User: What chemical problem does this site on the bacterial esterase YbdB pose for an antibody Fv?

Target: MTETDKPALLRHLNDLSRQTMLEWMGIEFIDVGEDFLLAKMPVRPQVHQPYGLLHGGASVALGESVGSTLSNHVLTDSGLMAVGTDITAHHLRPVFTGTVYCRAVLRRKGTSVHYTEMEVTDEKGRLVCAMSMGNMVVARKQAT

Starting design: VH: EVQLLESGGGLVQPGGSLRLSCAASGFFSDLVGMNWVRQAPGKGLEWVSSIHQRLRATYYADSVKGRFTISRDNSKNTLYLQMNSLRAEDTAVYYCAGTTDDDDDDVWGQGTTVTVSS VL: DIQMTQSPSSLSASVGDRVTITCRSSQRIDNELNWYQQKPGKAPKLLIFVAPNRLSGVPSRFRGSGSETDFTLTISGLQPEDSATYYCQQFPAESNTFGGGTKVEIK

Modelled complex:
Amino acid sequence: MTETDKPALLRHLNDLSRQTMLEWMGIEFIDVGEDFLLAKMPVRPQVHQPYGLLHGGASVALGESVGSTLSNHVLTDSGLMAVGTDITAHHLRPVFTGTVYCRAVLRRKGTSVHYTEMEVTDEKGRLVCAMSMGNMVVARKQAT
Amino acid sequence: EVQLLESGGGLVQPGGSLRLSCAASGFFSDLVGMNWVRQAPGKGLEWVSSIHQRLRATYYADSVKGRFTISRDNSKNTLYLQMNSLRAEDTAVYYCAGTTDDDDDDVWGQGTTVTVSS
Amino acid sequence: DIQMTQSPSSLSASVGDRVTITCRSSQRIDNELNWYQQKPGKAPKLLIFVAPNRLSGVPSRFRGSGSETDFTLTISGLQPEDSATYYCQQFPAESNTFGGGTKVEIK
Repeated sequence: MTETDKPALLRHLNDLSRQTMLEWMGIEFIDVGEDFLLAKMPVRPQVHQPYGLLHGGASVALGESVGSTLSNHVLTDSGLMAVGTDITAHHLRPVFTGTVYCRAVLRRKGTSVHYTEMEVTDEKGRLVCAMSMGNMVVARKQAT
Repeated sequence: EVQLLESGGGLVQPGGSLRLSCAASGFFSDLVGMNWVRQAPGKGLEWVSSIHQRLRATYYADSVKGRFTISRDNSKNTLYLQMNSLRAEDTAVYYCAGTTDDDDDDVWGQGTTVTVSS
Repeated sequence: DIQMTQSPSSLSASVGDRVTITCRSSQRIDNELNWYQQKPGKAPKLLIFVAPNRLSGVPSRFRGSGSETDFTLTISGLQPEDSATYYCQQFPAESNTFGGGTKVEIK
């Protein structure tokens, strides 16, 4: 993938998010490569827990969204899709306002299973949440 | 505690190049976000560039995009700013600054002076 | 890019005065605003982070406030050592913007 392909690819990934949970949460993909995907999400009331912190579950939803989007992206034009099987999260820093960033890295691209790691950071790059997830690779016809 | 020291400034002609270094004493790996900030004589602070370790990303002010490159070398505990196609308006004191995971404060160097003049 | 308009550009006040410095962003921001103090020949020093939070060790006479587009730094009971230039900073990871600065001088 070249630098000239990236803007069109990011527009495509963000277009896929319309009218979904990703759009409602404000998740925006901002960088992509062969084995990584980077997104940002504003910390607004929609993603707050009751005391005004970024909800830990919202961090997990962000992580799963970025991880699964990456896992599916690497299967483009293969007739295959990736479906999430598990996610594990460690919440390490509270966030009250601003924007968080999530970087997913595809650590293992197996024929049947993908393994992805994701980190959520604040604006200064401090670690907010560390995650890993699995995706099962299946034929796209199974989705029906 | 991490301390930062900039070097590599000097006098250079327009169109020339310089590479600034920012050496860290202490644990450089604790610095998760680093920045270059400049200040022209008698003027205010201007952000130049950022590098974020966990995002694996670099960002630049519009005034320097395409001319400046930020990088870090963890084996040498050093942040760099490669400055090409220098212009008179790049004349400034250049500061490096960094943030650790566990601190709300930031760390600043004392600055290094770049003068672009014919 | 977000523009940060800081005012006044300079002010002169007496020891013990209350001074107020304002910073206005061109777009709504989510309290991601810092205040720095800089003395001549020195690197900037963080006072207020993610307004209104005061950094440990900063005197209580420094107070940050505001939200969205309008932010203030207030110094209640100005001291001689507060003579400096003050900068606001908006600091998202992808870009960064300082205000133009406010020079505070003691009469």

Model: Its strands and loops mix arginines and lysines with glutamates and hydrophobic side chains, so a binder must cover greasy patches without stranding charges. Every structure and outcome here is a computed prediction, not a measurement. Numbering runs sequentially along each chain.

User: Heavy-chain Arg54 packs on target Thr121 and Leu127 and hydrogen-bonds to the Gly125 backbone; heavy-chain Arg56 lies against target Arg103. With Arg54 to Tyr and Arg56 to Gly, should we expect improvement?

Model: No, expect a large decline. The mutant has no reliable pose, so its contacts cannot explain why.

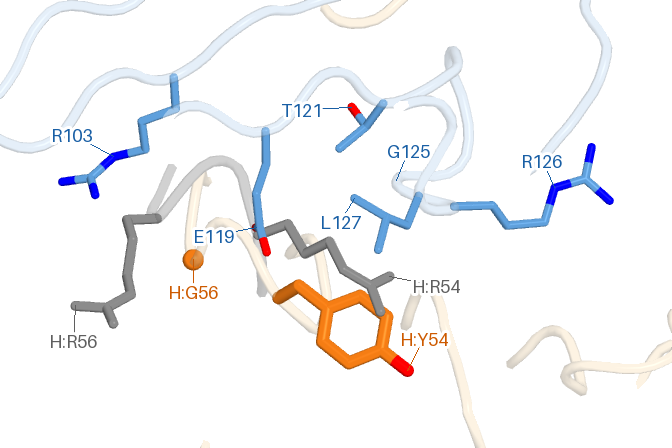
Heavy-chain Arg54 to Tyr and Arg56 to Gly, overlaid on the earlier pose near target Arg103 and Thr121, with old side chains gray, new ones orange and target residues blue. Throughout, dashed lines are the polar contacts of just the one model drawn; the text follows the consensus of the predictions, so the two can differ.

User: Is binding worse or better with heavy-chain Arg54 to Thr alone, at that same Thr121, Gly125 and Leu127 patch?

Model: Far worse, as predicted. Threonine keeps target Thr121 and Gly125 but misses Leu127, probably because it is too short.

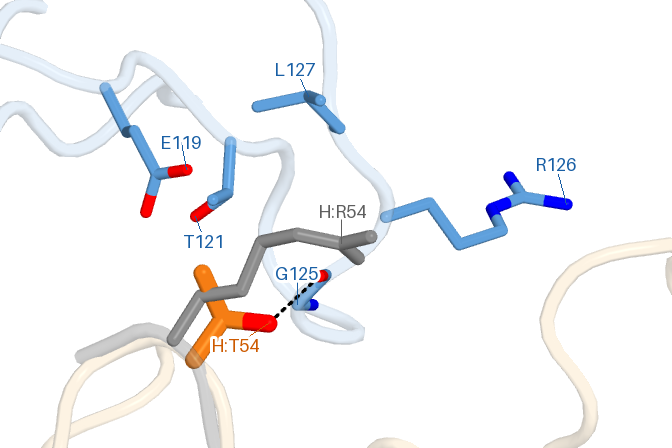
Heavy-chain Arg54 to Thr near target Thr121, Gly125 and Leu127.

User: Light-chain Glu32 touches target Gly98, Thr99 and Glu123; light-chain Ala93 touches target Tyr101 and Glu123. Give a verdict on Glu32 to Asn, Ala93 to Phe and heavy-chain Arg54 to His: tighter, looser or the same?

Model: Much looser in the prediction. His54 keeps the packing but loses the bond to target Gly125, and both light-chain positions lose Glu123. Any of these could contribute.

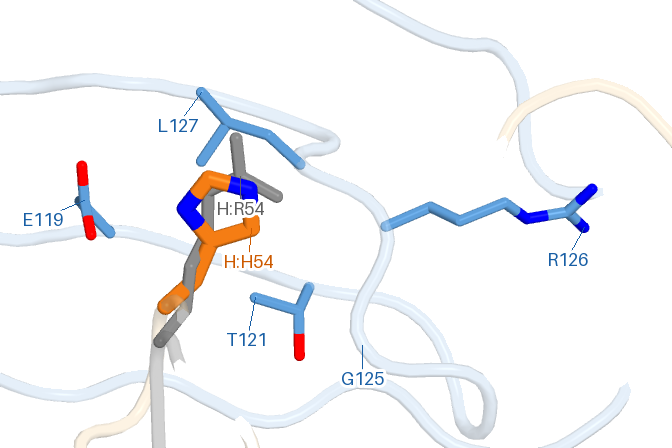
Heavy-chain Arg54 to His near target Thr121, Gly125 and Leu127.

User: Heavy-chain His52 grazes target residues 123 to 125, and heavy-chain Asp101 hydrogen-bonds with target Arg93 and Leu127. Should His52 to Gln with Asp101 to Glu improve things?

Model: Yes, improvement is expected, and this becomes the running best. Gln52 bonds to the target Glu123 backbone, while the longer Glu101 keeps its bonds and adds packing on target Arg126. Either may help.

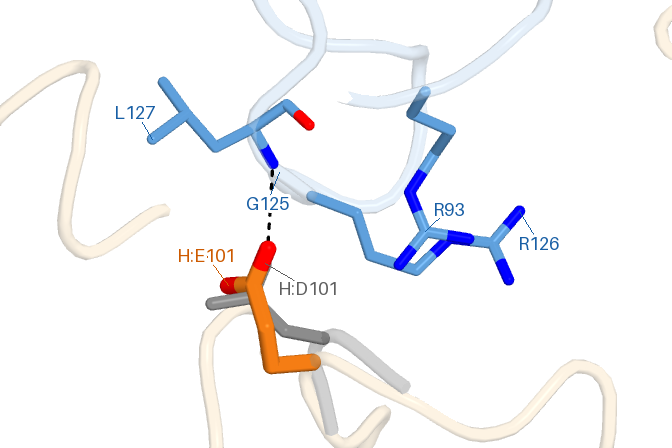
Heavy-chain Asp101 to Glu near target Arg93, Arg126 and Leu127.

User: In this design heavy-chain Arg54 also forms a salt bridge with target Glu119. Is Arg54 to Gly worse or better?

Model: Predicted binding is far worse. Glycine only skims the patch, suggesting that the side chain supplies the grip.

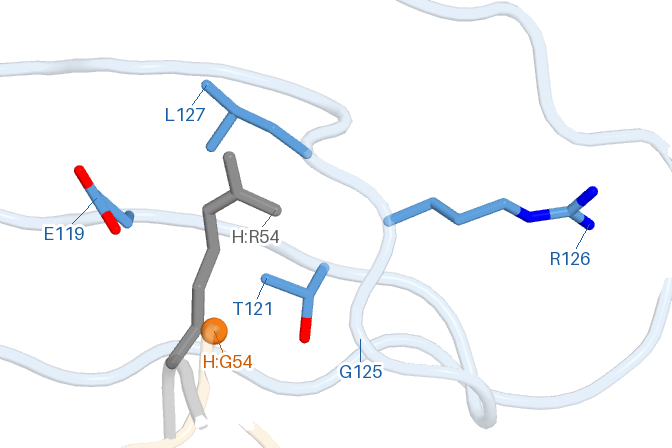
Heavy-chain Arg54 to Gly near target Glu119, Thr121 and Leu127.

User: Heavy-chain Val32 rests on target Gly125 and Arg126, and heavy-chain Gly33 brushes target Lys124. What is the verdict on Val32 to Ala with Gly33 to Pro?

Model: Much looser, computationally. Pro33 packs on target Lys124 and Gly125, but Ala32 has no stable contact, and heavy-chain Gln52 and Glu101 lose backbone partners. Lost bulk or a stiffened loop could be responsible.

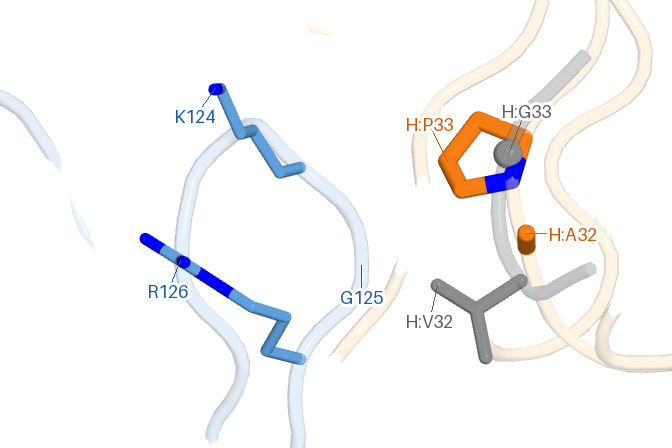
Heavy-chain Val32 to Ala and Gly33 to Pro near target Lys124, Gly125 and Arg126.

User: Heavy-chain Thr100 hardly reaches target Arg126. Should we expect a gain from Thr100 to Phe?

Model: No, expect no meaningful change. The ring makes just as little contact, so this position seems peripheral. Threonine stays.

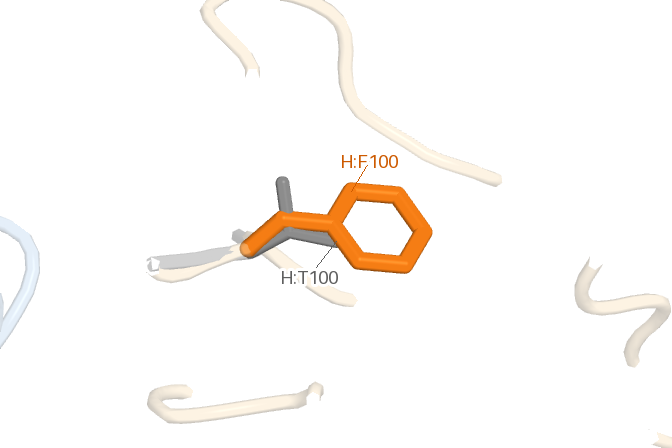
Heavy-chain Thr100 to Phe, with no target residue close enough to draw.

User: Heavy-chain Leu55 packs on target Leu38 and Tyr101, light-chain Phe91 on target Glu123 and Lys124, and light-chain Glu94 bonds to target Lys40 and Tyr101. Are Leu55 to Ile, Phe91 to Ile and Glu94 to Asp together worse or better?

Model: Worse, by prediction. Ile55 adds target Thr121, but Ile91 nearly loses contact and Asp94 keeps only the Lys40 salt bridge. The smaller light-chain residues may lack reach.

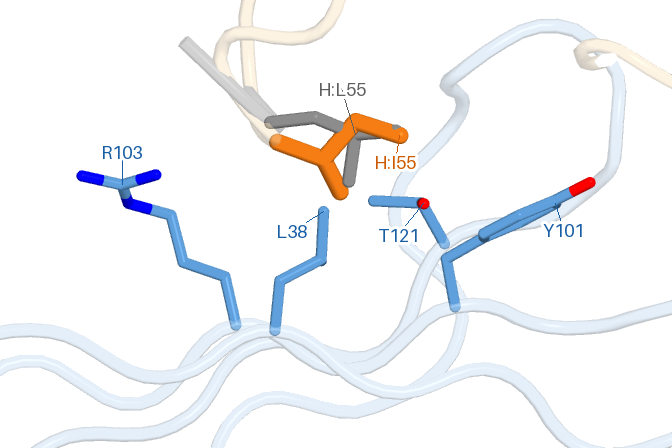
Heavy-chain Leu55 to Ile near target Leu38, Tyr101 and Thr121.

User: Light-chain Pro92 lightly touches target Tyr101 and Glu123. Is Pro92 to Ser tighter, looser or the same?

Model: It is predicted to be tighter and becomes the running best. Serine itself touches little, but light-chain Ala93 gains a backbone bond with target Glu123, and light-chain Glu32 bonds to target Thr97 and Gly98. Serine may let the neighbors settle.

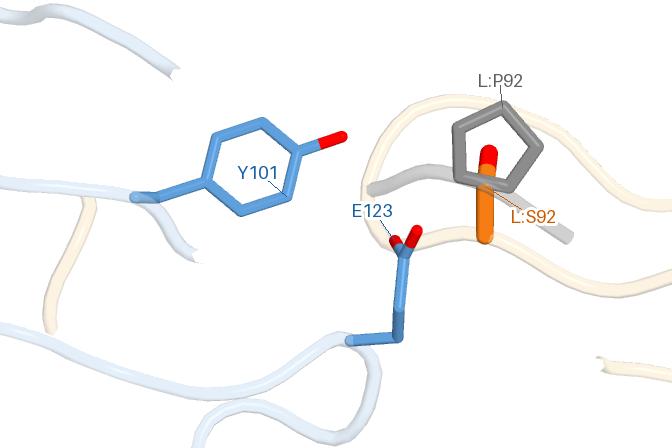
Light-chain Pro92 to Ser near target Tyr101 and Glu123.

User: Heavy-chain Arg54 still holds target Glu119 and Gly125, and light-chain Phe91 covers target Glu123 and Lys124. Would Arg54 to Leu with Phe91 to Lys improve binding?

Model: No, expect a steep decline. Leu54 packs on target Thr121 and Leu127 but cannot make arginine's polar bonds. Lys91 loses Glu123 and lies against positive Lys124. Both changes plausibly hurt.

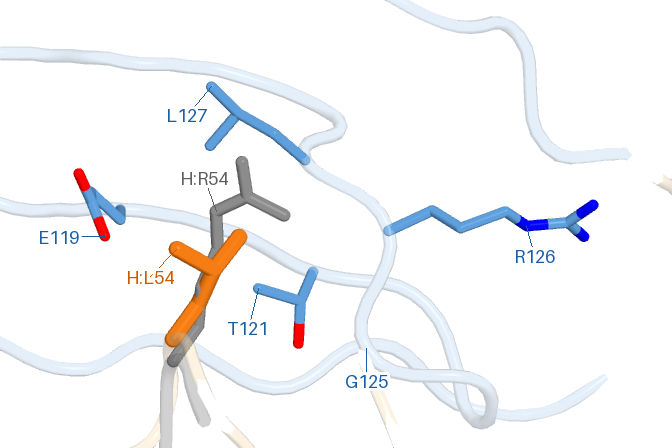
Heavy-chain Arg54 to Leu near target Glu119, Thr121 and Leu127.

User: Heavy-chain Arg56 faces the like charge of target Arg103, and light-chain Glu94 holds target Lys40 and Tyr101. Is Arg56 to Phe with Glu94 to Asn worse or better?

Model: Modelled binding is worse. Phe56 packs on Arg103 without repulsion, but neutral Asn94 keeps no lasting contact, which may outweigh that relief.

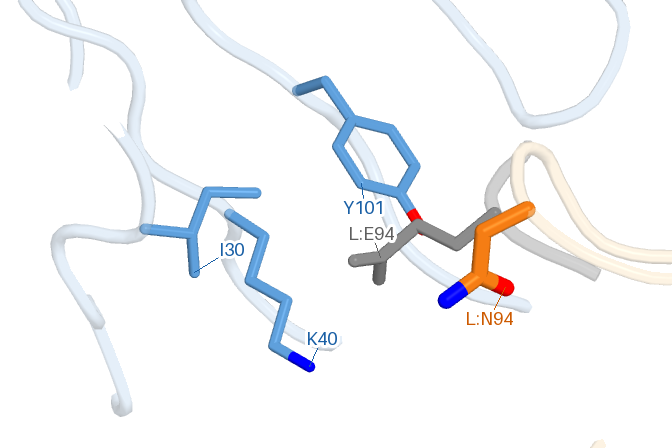
Light-chain Glu94 to Asn near target Lys40 and Tyr101.

User: Heavy-chain Leu55 and Arg56 sit on target Tyr101 and Arg103; light-chain Glu32 touches target Thr97, Gly98 and Glu123. What is your verdict on Leu55 to Ile, Arg56 to Gln and Glu32 to Leu?

Model: About the same in the prediction, so none is kept. Ile55 packs on target Leu38 and Tyr101, and Gln56 hydrogen-bonds to Arg103, while Leu32 retains only packing on Glu123. Gains and losses may cancel.

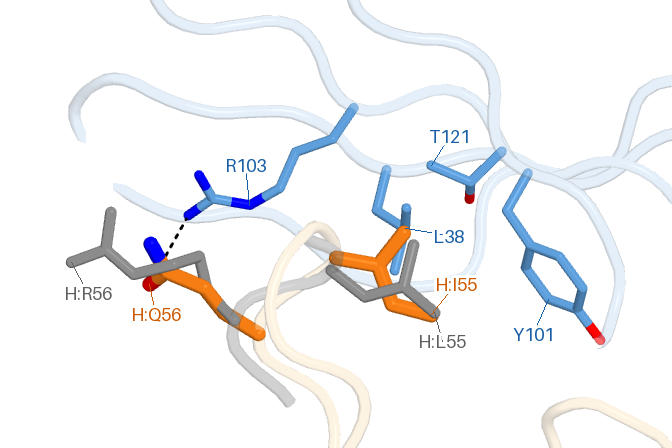
Heavy-chain Leu55 to Ile and Arg56 to Gln near target Leu38, Tyr101 and Arg103.

User: Heavy-chain Asp104 bonds to target Lys124 and Arg126; light-chain Ala93 and Glu94 hold target Glu123, Tyr101 and Lys40. Should Asp104 to Glu, Ala93 to Lys and Glu94 to Leu help?

Model: No, expect a large drop. Glu104 scarcely makes contact, Leu94 loses the Lys40 salt bridge, and Lys93 reaches target Glu28 and Ile30 instead. The binder appears to shift, with no single mutation clearly responsible.

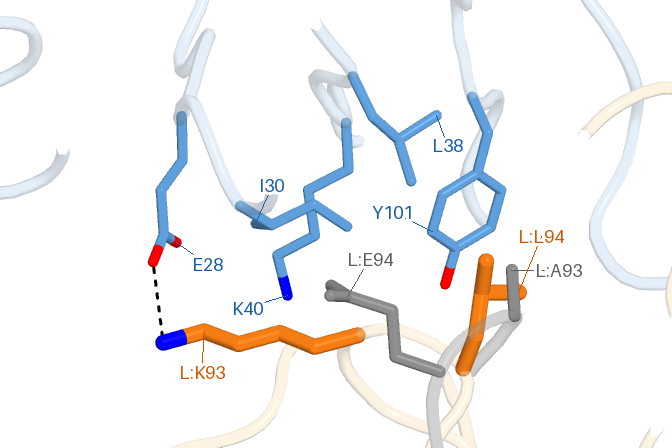
Light-chain Ala93 to Lys and Glu94 to Leu near target Glu28, Ile30 and Lys40, with the old binder overlaid on the new pose.

User: Heavy-chain Asp104 and light-chain Glu94 pair with target Arg126 and Lys40, and light-chain Asp30 packs on target Gly98. Are Asp104 to Tyr, Glu94 to Phe and Asp30 to Ser worse or better?

Model: Far worse, as computed. Tyr104 bonds to target Glu123 and Phe94 packs on target Tyr101, but both salt bridges vanish and Ser30 drifts off. Ring packing apparently cannot make up for these losses.

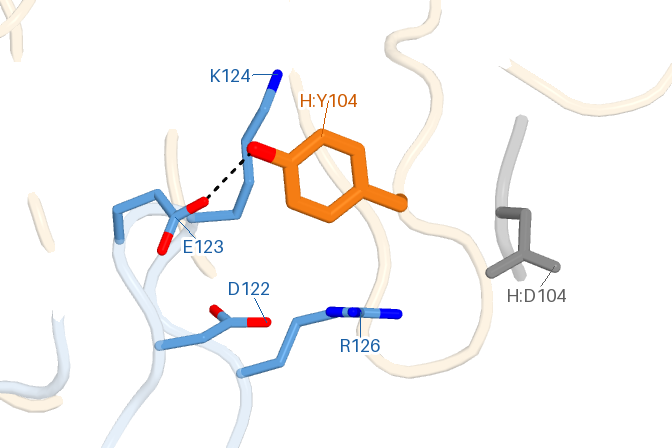
Heavy-chain Asp104 to Tyr near target Glu123, Lys124 and Arg126.

User: Heavy-chain Glu101 touches target Arg93, Arg126 and Leu127, while light-chain Ser92 skims target Tyr101 and Glu123. Tighter, looser or the same with Glu101 to Arg and Ser92 to Asn?

Model: Expect much looser binding. Arg101 keeps only its backbone bond to Arg93, and Asn92 remains marginal. A positive charge among target arginines is the likelier cause, though it is not isolated.

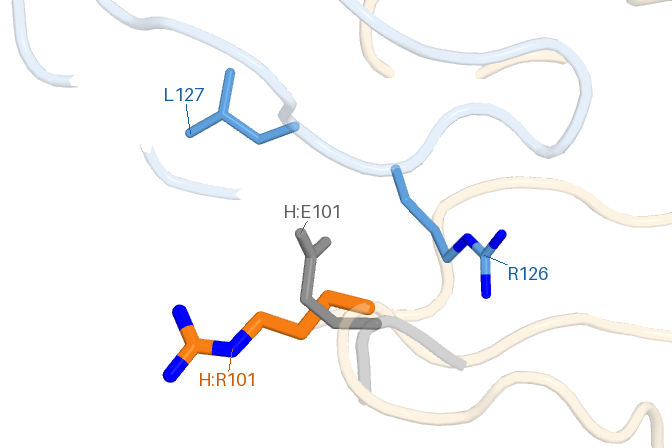
Heavy-chain Glu101 to Arg near target Arg126 and Leu127.

User: Heavy-chain Val32 and Gly33 lie along target Lys124 to Arg126, and light-chain Phe91 on target Glu123 and Lys124. Should we expect improvement from Val32 to Pro, Gly33 to Ala and Phe91 to Tyr?

Model: Yes, improvement is expected, making this the running best. All three keep their contacts, so the reason is unclear. Elsewhere, light-chain Asp30 gains a salt bridge with target Arg44, while heavy-chain Arg54 loses its bridge with target Glu119.

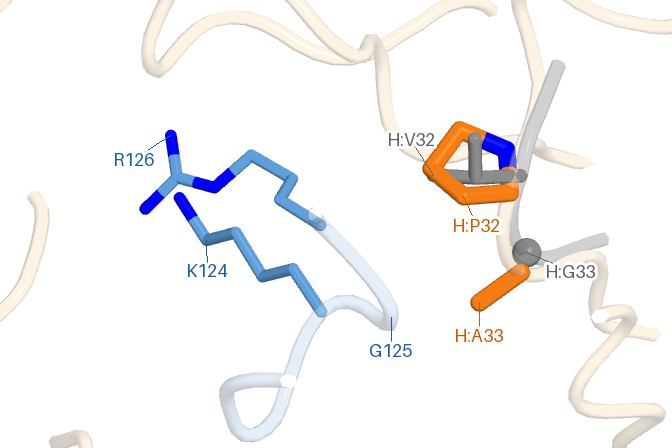
Heavy-chain Val32 to Pro and Gly33 to Ala near target Lys124, Gly125 and Arg126.

User: Heavy-chain Asp103 bonds through its backbone to target Arg126, and light-chain Ser92 grazes target Glu123. Is Asp103 to Ser with Ser92 to Glu worse or better?

Model: Neither; predicted binding is essentially unchanged, and the running best stands. Ser103 keeps the bond, which needs no particular side chain, and Glu92 packs on Glu123 without evident benefit.

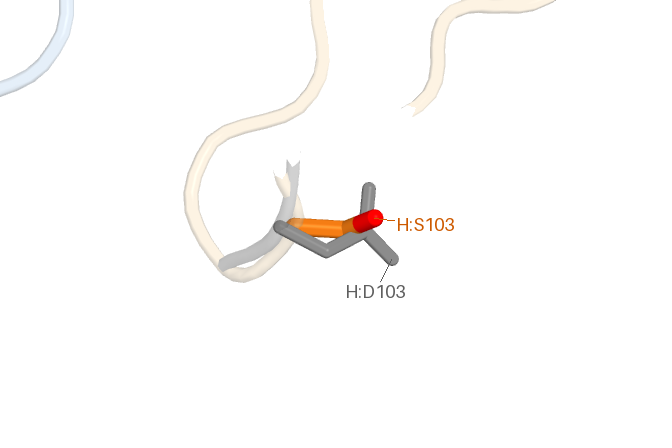
Heavy-chain Asp103 to Ser, with no target residue close enough to draw.

User: Which design is best overall?

Model: The one carrying heavy-chain Val32 to Pro, Gly33 to Ala, His52 to Gln and Asp101 to Glu, with light-chain Phe91 to Tyr and Pro92 to Ser. It is predicted to bind far better than the start, with a confidently modelled interface.

Final design: VH: EVQLLESGGGLVQPGGSLRLSCAASGFFSDLPAMNWVRQAPGKGLEWVSSIQQRLRATYYADSVKGRFTISRDNSKNTLYLQMNSLRAEDTAVYYCAGTTEDDDDDVWGQGTTVTVSS VL: DIQMTQSPSSLSASVGDRVTITCRSSQRIDNELNWYQQKPGKAPKLLIFVAPNRLSGVPSRFRGSGSETDFTLTISGLQPEDSATYYCQQYSAESNTFGGGTKVEIK

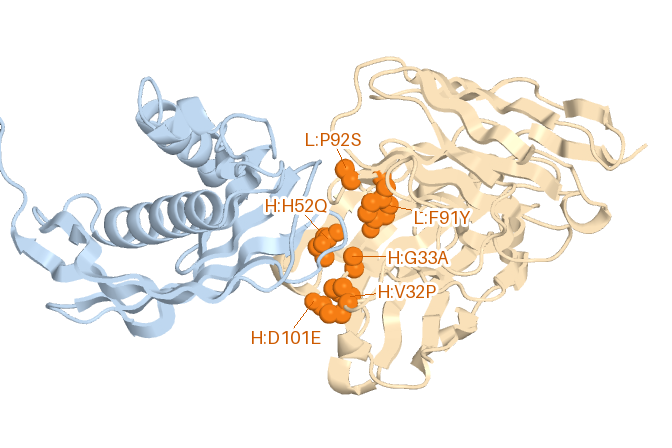
The final complex, with the target pale blue, the binder pale orange and side chains that differ from the start as orange spheres.

User: What does this target want from a binder?

Model: The predictions favor engaging target Glu123 to Leu127 through packing and backbone hydrogen bonds. Heavy-chain Arg54 has the clearest support, probably because it combines a long packing stem with a hydrogen-bonding tip. Light-chain position 92 does better with serine than proline.

With less certainty, since the mutations come in groups, they favor acids at heavy-chain 101 and 104 near target Arg126, and glutamate at light-chain 94 for target Lys40 and Tyr101. They also favor an aromatic ring at light-chain 91, a small residue at light-chain 93, proline or valine at heavy-chain 32 and glutamine at heavy-chain 52. Heavy-chain 100 and 103 appear tolerant.

They weigh against replacing heavy-chain Arg54, removing the acids that pair with target Lys40 and Arg126, and putting positive charge beside target Lys124 or Arg126.